User: The target is mannose-1-phosphate guanyltransferase beta, possibly just one domain of it: MALYLSHVRQTSPERLAEGDSFVGNVLVDPSAKIGQGCRIGPSVVIGPNVIIEDGVCLSSSTVLRGARICSHAWVQSSIIGWQSIVGKWVRMESVSVLGEDVIIQDELYVNGARILPHKNITVSSPDPQIIM
The starting nanobody is: QVQLVESGGGLVQAGGSLRLSCAASGSISSDNMMGWYRQAPGKQRELVAAINSYGAIYYADSVKGRFTLSRDNAKNTVYLQMNSLKPEDTAVYYCNVFDYGNYWGQGTQVTVSS

This is the structural model for those sequences.
Amino acid sequence: MALYLSHVRQTSPERLAEGDSFVGNVLVDPSAKIGQGCRIGPSVVIGPNVIIEDGVCLSSSTVLRGARICSHAWVQSSIIGWQSIVGKWVRMESVSVLGEDVIIQDELYVNGARILPHKNITVSSPDPQIIM
Amino acid sequence: QVQLVESGGGLVQAGGSLRLSCAASGSISSDNMMGWYRQAPGKQRELVAAINSYGAIYYADSVKGRFTLSRDNAKNTVYLQMNSLKPEDTAVYYCNVFDYGNYWGQGTQVTVSS
């Protein structure tokens, strides 16, 4: 991710996001919508039709097509799968949402999880694990 | 290639109920996310509720306990039962379906009078 974004900076710097909300190299698809008061970066890629609500913090993460990151979520070092929803005030660290259609409910802490498709996460997962 | 037809909107007094439905036609994958968004005048479109192909549901805080989302996979139809309506629920409600594409309905007006 960081190497790819460095390449984009050298060859097509106009593609990188600019503004007070962005830190370092961030690539945002033109169809994505980003709310107010966010802090995004470094090393973030945001895919098509993604919605980032107000007050979201993202770093070292990839947000795939159609995903929604709800208000005040804090996401670091994670991959958010297609069409997945990350609830309000969620804190995610080192999480791979490997499948699509995952729903992470509000106010949860998820650390080190690998989450299969279609899962509904209703309780915090503070210790690394695979959620099937 | 996917078309969404919303119905069920209208004018209702505060405390009343409405049921929205959205029928999807065309080629839809079995692994999709269906839901409802709303947009009040001068505000951004916001998520109301979404349901995945396995029946898991996300509700916005503002509608939890009052709105119920359900889907009929055989008919490719999603329903939003809206109870205990408040004036702040007034908005245009949009059906949304995500599979490989992102599809939106044309919107149906819901107006809640005080």
How does it sit?

Expert: Every structure and outcome here comes from computational prediction, with nothing measured in an assay. Residues are numbered sequentially along each chain, without an antibody scheme.

The nanobody lies against target loops. In CDR2, its Tyr58 rests on the target's Cys70, Ile85, Gly87, Ile103 and Asp106, while its Asn52 hydrogen-bonds to the target backbone at Asp101 and His118. CDR1 contributes Met33, against target Asp101 and Ile103, and CDR3 covers target Asn49, Arg65, Gly66 and Gln83. Framework Lys64 forms a salt bridge with target Asp106. This design is the initial template, the best so far, on which each step is made and against which it is judged.

User: What does Phe98 to Pro do in the nanobody?

Expert: It is predicted to diminish binding. The phenylalanine lies against target Asn49, Gly66 and Gln83, and with proline there is no reliable placement of the nanobody. Proline removes the aromatic ring and restricts the backbone, either of which could unsettle CDR3.

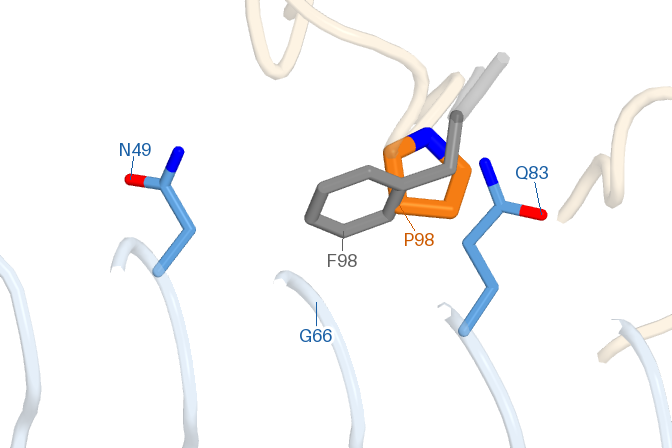
Phe98 to Pro, laid onto the earlier pose by target Asn49, Gly66 and Gln83, with the old side chain gray, the new one orange and target residues blue. Each close-up shows one of several predicted models, with close polar atoms joined by dashes; the description keeps to bonds found in a majority of the models.

User: And Ala50 to Val with Tyr58 to Trp?

Expert: Computed binding goes down sharply, and the pose becomes uncertain. Ala50 only grazes target Ile85 and Ile103, whereas Tyr58 covers both and hydrogen-bonds to target Asp106. Both replacements are bulkier, and tryptophan lacks the hydroxyl, but their effects cannot be separated.

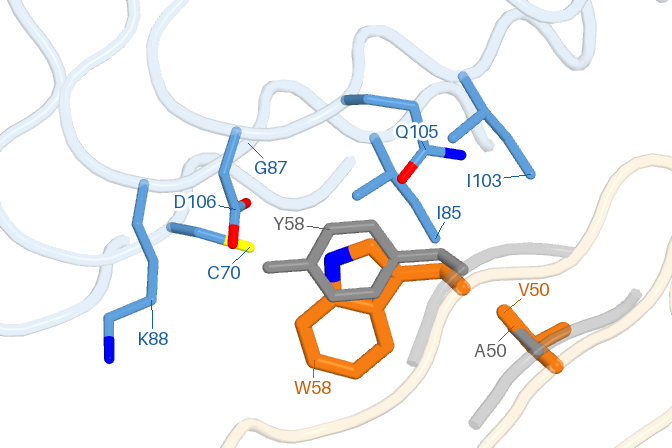
Tyr58 to Trp and Ala50 to Val, with target Cys70, Ile85, Ile103 and Asp106.

User: What about Ala56 to Leu with Ile57 to Val?

Expert: Predicted binding is greatly reduced. In the template, Ala56 sits against target Asn120 and the backbone of Ile57 bonds to target Gln105. The variant has no dependable pose. Valine could offer the same backbone bond, so crowding by leucine is a plausible but unproven cause.

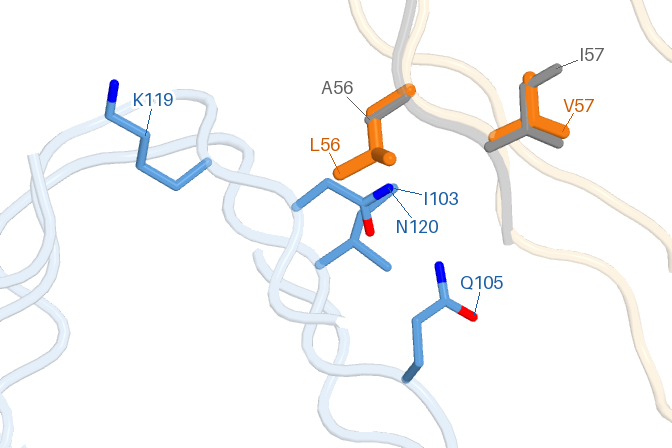
Ala56 to Leu and Ile57 to Val, laid onto the earlier pose near target Gln105 and Asn120.

User: How does Met33 to Ser with Phe98 to Leu fare?

Expert: The pair is predicted to diminish binding severely. Met33 lies on target Asp101 and Ile103, and Phe98 on the patch around target Gln83. Both side chains shrink, serine giving up most of methionine's nonpolar reach, and no convincing complex emerges. This step cannot assign the loss to either edit.

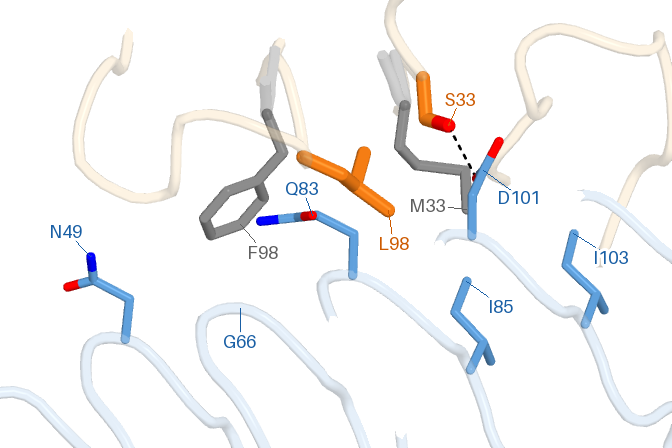
Phe98 to Leu and Met33 to Ser, with target Asn49, Gln83, Asp101 and Ile103.

User: What happens with Ala50 to Asn alone?

Expert: Computed binding falls steeply, leaving no trustworthy pose. Although alanine hardly meets target Ile85 and Ile103, a larger, polar amide may fit poorly beside them. Valine also appeared in a losing design, which is consistent with limited room here.

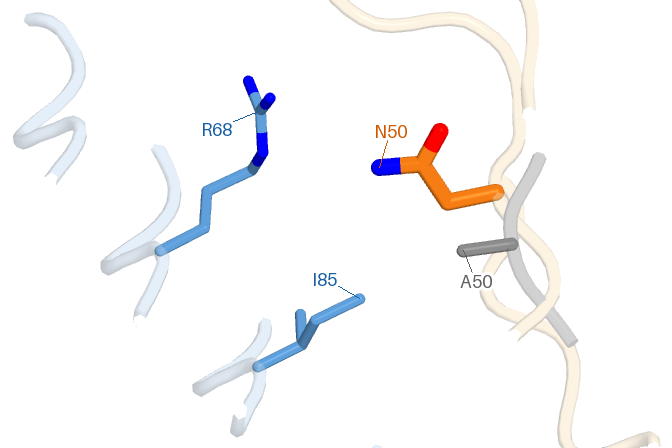
Ala50 to Asn, with target Arg68 and Ile85.

User: And Asn52 to Gly with Tyr58 to Asn?

Expert: Predicted binding is much reduced, and the nanobody's position is unresolved. Glycine has no side chain to reproduce Asn52's bonds to the target backbone at Asp101 and His118, and asparagine cannot cover the surface that Tyr58 does. Either loss could matter.

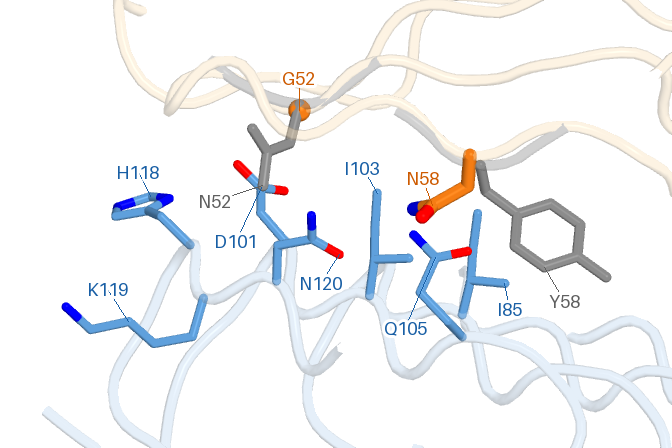
Tyr58 to Asn and Asn52 to Gly, laid onto the earlier pose near target Ile85, Asp101, Ile103 and His118.

User: What comes of Asp31 to Glu with Tyr58 to Met?

Expert: Computed binding drops a long way, with no clear pose. Asp31 touches target His118 and lies near the like charge of target Glu100, a possible repulsion that glutamate would retain. Methionine offers neither the ring nor the hydroxyl of Tyr58. The blame could lie with either edit.

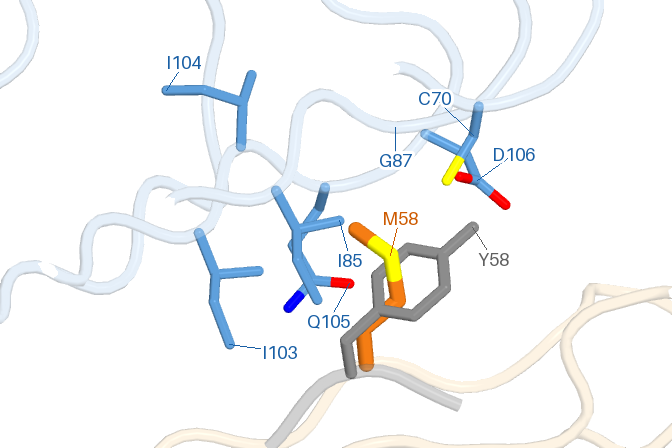
Tyr58 to Met, with target Cys70, Ile85, Ile103 and Asp106.

User: How about Asn32 to His with Tyr54 to His?

Expert: This pair is predicted to boost binding, and it becomes the template. Asn32 only brushed target Asp101, and His32 makes no consistent target contact. His54 lies against target His118 as the tyrosine did, while the nanobody's Met33 loses its contact with target Asp101. These contacts do not explain the gain, and neither edit can be credited alone.

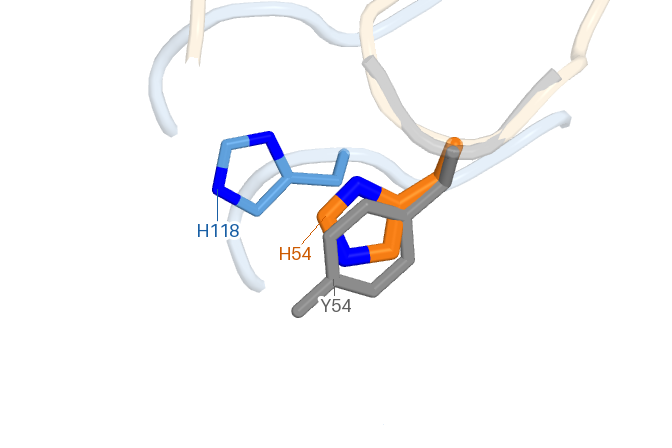
Tyr54 to His, with target His118.

User: What does Asp31 to Tyr with Tyr58 to Ile do?

Expert: Predicted binding is heavily reduced, and no pose can be relied on. Tyrosine at 31 removes the negative charge near target Glu100 but adds bulk by target His118. Isoleucine at 58 cannot hydrogen-bond to target Asp106 through its side chain. Losing Tyr58 is a recurring suspect, though always alongside another edit.

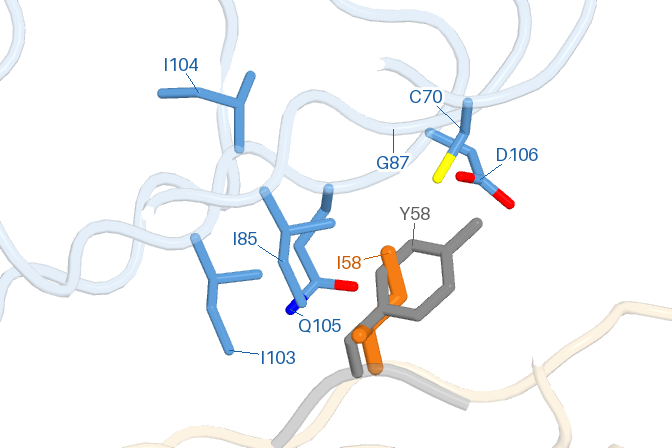
Tyr58 to Ile, with target Cys70, Ile85, Ile103 and Asp106.

User: And Phe98 to Leu by itself?

Expert: Computed binding goes up, so Leu98 joins the template. Phe98 was touching target Asn49, Arg65, Gly66 and Gln83, with a backbone bond to Gln83. Leucine instead meets target Ile85, a natural nonpolar partner. The nanobody's Met33 gains contact and a backbone bond with target Gln83, and returns to target Asp101. Its Asp31 no longer sits near target Glu100, although its Tyr37 and Asp99 lose hydrogen bonds to target Arg68 and Arg65, respectively.

The smaller side chain seems to let the interface settle differently. That casts suspicion on Met33 to Ser in the earlier pairing, though the template has since changed.

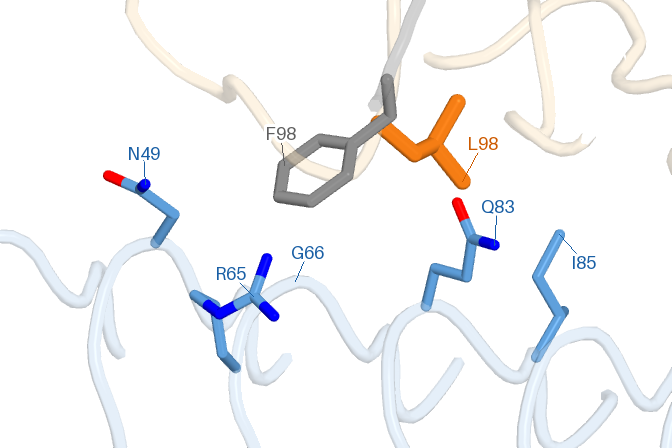
Phe98 to Leu, with target Asn49, Arg65, Gly66, Gln83 and Ile85.

User: What about Asn52 to Trp with Leu98 to Tyr?

Expert: Together they are predicted to diminish binding greatly. The nanobody adopts a different pose, giving up Asn52's bonds to target Asp101 and His118 and Leu98's contact with target Ile85. Trp52 now meets target Trp89 and Glu107, while Tyr98 lies on target Cys57, Trp74 and Trp89 and bonds to the target backbone at His72 and Ala73. One or both large rings may be incompatible with the original fit.

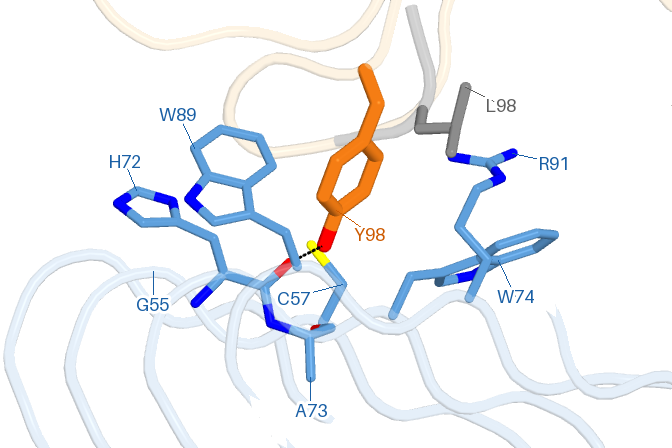
Leu98 to Tyr, with the old binder laid onto the new pose near target Cys57, Trp74 and Trp89.

User: How does Ala56 to Ser fare?

Expert: Predicted binding is essentially unchanged, and the template keeps alanine. Serine rests on target Asn120 just as alanine does, and the nanobody's Asn52 picks up contact with target Ile103. A small hydroxyl appears tolerated, but makes no new hydrogen bond to the target.

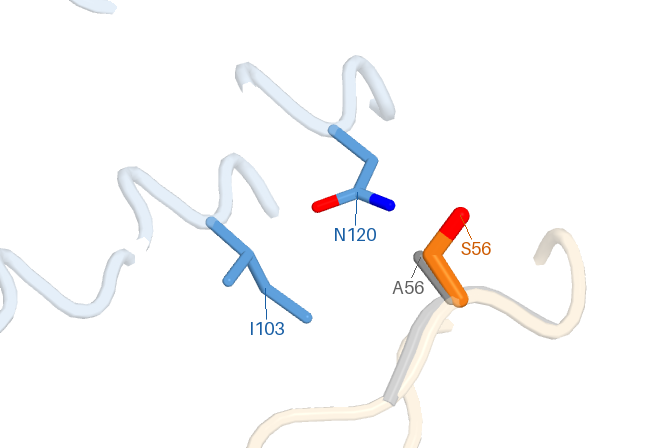
Ala56 to Ser, with target Ile103 and Asn120.

User: And Ile57 to Val with Asp99 to Glu?

Expert: Predicted binding is improved, and both edits enter the template. Val57 preserves the backbone bond to target Gln105. Glu99 stays against target Arg65 and Gln83, losing aspartate's salt bridge with Arg65 but gaining a backbone bond to target Asn49. Which edit helps is unresolved. Valine's acceptability here does point toward Leu56 as the trouble in their earlier pairing.

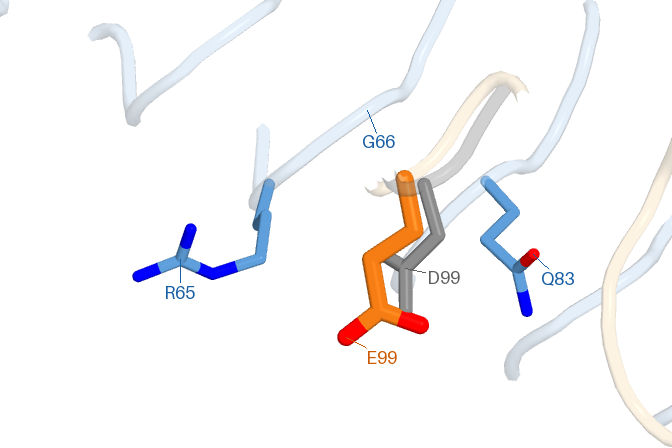
Asp99 to Glu, with target Arg65, Gly66 and Gln83.

User: What happens with Tyr58 to Asn and Tyr100 to His?

Expert: Computed binding goes down. Asn58 keeps the hydrogen bond to target Asp106 and contact with target Ile103, but no longer covers Cys70, Ile85 or Gly87. The nanobody's residue 100 only skims target Asn49 before and after. The likelier cause is therefore the lost ring at 58, suggesting that its hydrogen bond alone is insufficient.

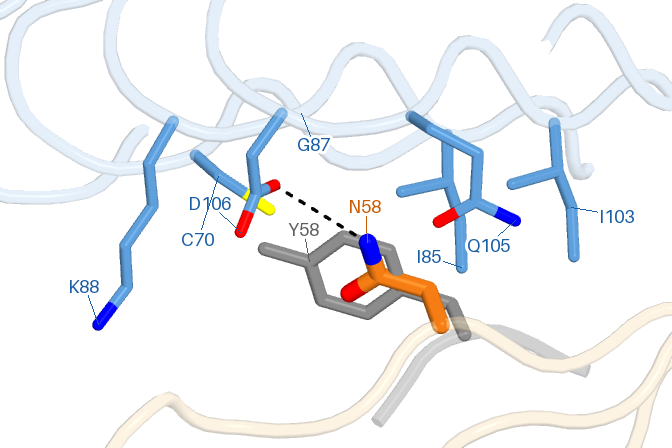
Tyr58 to Asn, with target Cys70, Ile85, Gly87, Ile103 and Asp106.

User: And Glu99 to Thr?

Expert: Computed binding stays about level, so the template retains glutamate. Threonine keeps the backbone bond to target Asn49 and contact with target Arg65, and hydrogen-bonds to target Gln83 where glutamate simply rested against it. A negative charge appears unnecessary here.

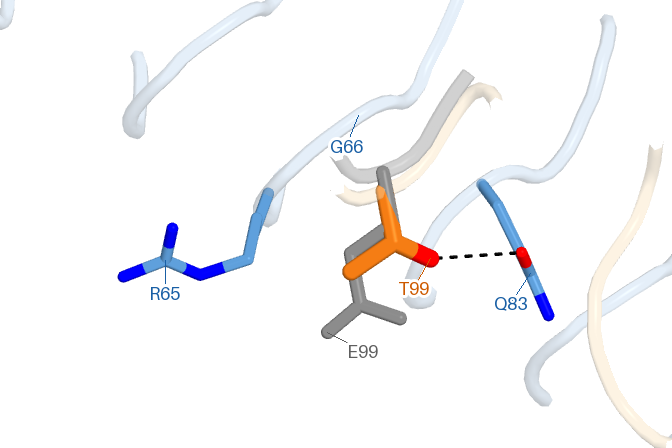
Glu99 to Thr, with target Arg65, Gly66 and Gln83.

User: Which design is best overall?

Expert: The one carrying Asn32 to His, Tyr54 to His, Ile57 to Val, Phe98 to Leu and Asp99 to Glu. Its predicted binding is far better than the starting design's, and its interface is modelled with confidence.

Its sequence is: QVQLVESGGGLVQAGGSLRLSCAASGSISSDHMMGWYRQAPGKQRELVAAINSHGAVYYADSVKGRFTLSRDNAKNTVYLQMNSLKPEDTAVYYCNVLEYGNYWGQGTQVTVSS

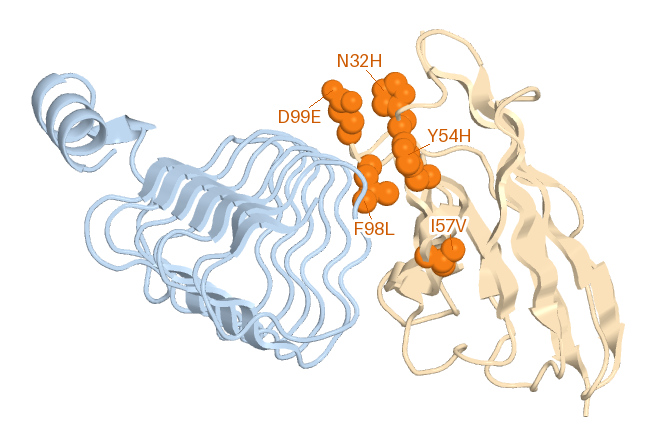
The whole final complex, with the target pale blue, the binder pale orange and side chains that differ from the start as orange spheres.

User: What does this target want from a binder?

Expert: The predictions favor nonpolar cover over target Ile85 and Ile103, surrounded by hydrogen bonds. The nanobody's Tyr58, Met33 and Leu98 supply that cover, with Tyr58 also bonding to target Asp106. Its Asn52 and Ser53 provide small polar groups for target Asp101 and His118, and its Lys64 and Asp61 form salt bridges with target Asp106 and Lys88, respectively.

They also favor alanine at binder position 50 and a small residue at 56. Positions 57 and 99 bond through their backbones and allow some side-chain variety, while the histidines at 32 and 54 are supported only as a pair.

The clearest things to avoid are asparagine at 50 and proline at 98. Replacing Tyr58 or Asn52, shortening Met33 and adding bulk at 56 also look unfavorable, although that evidence comes from paired edits.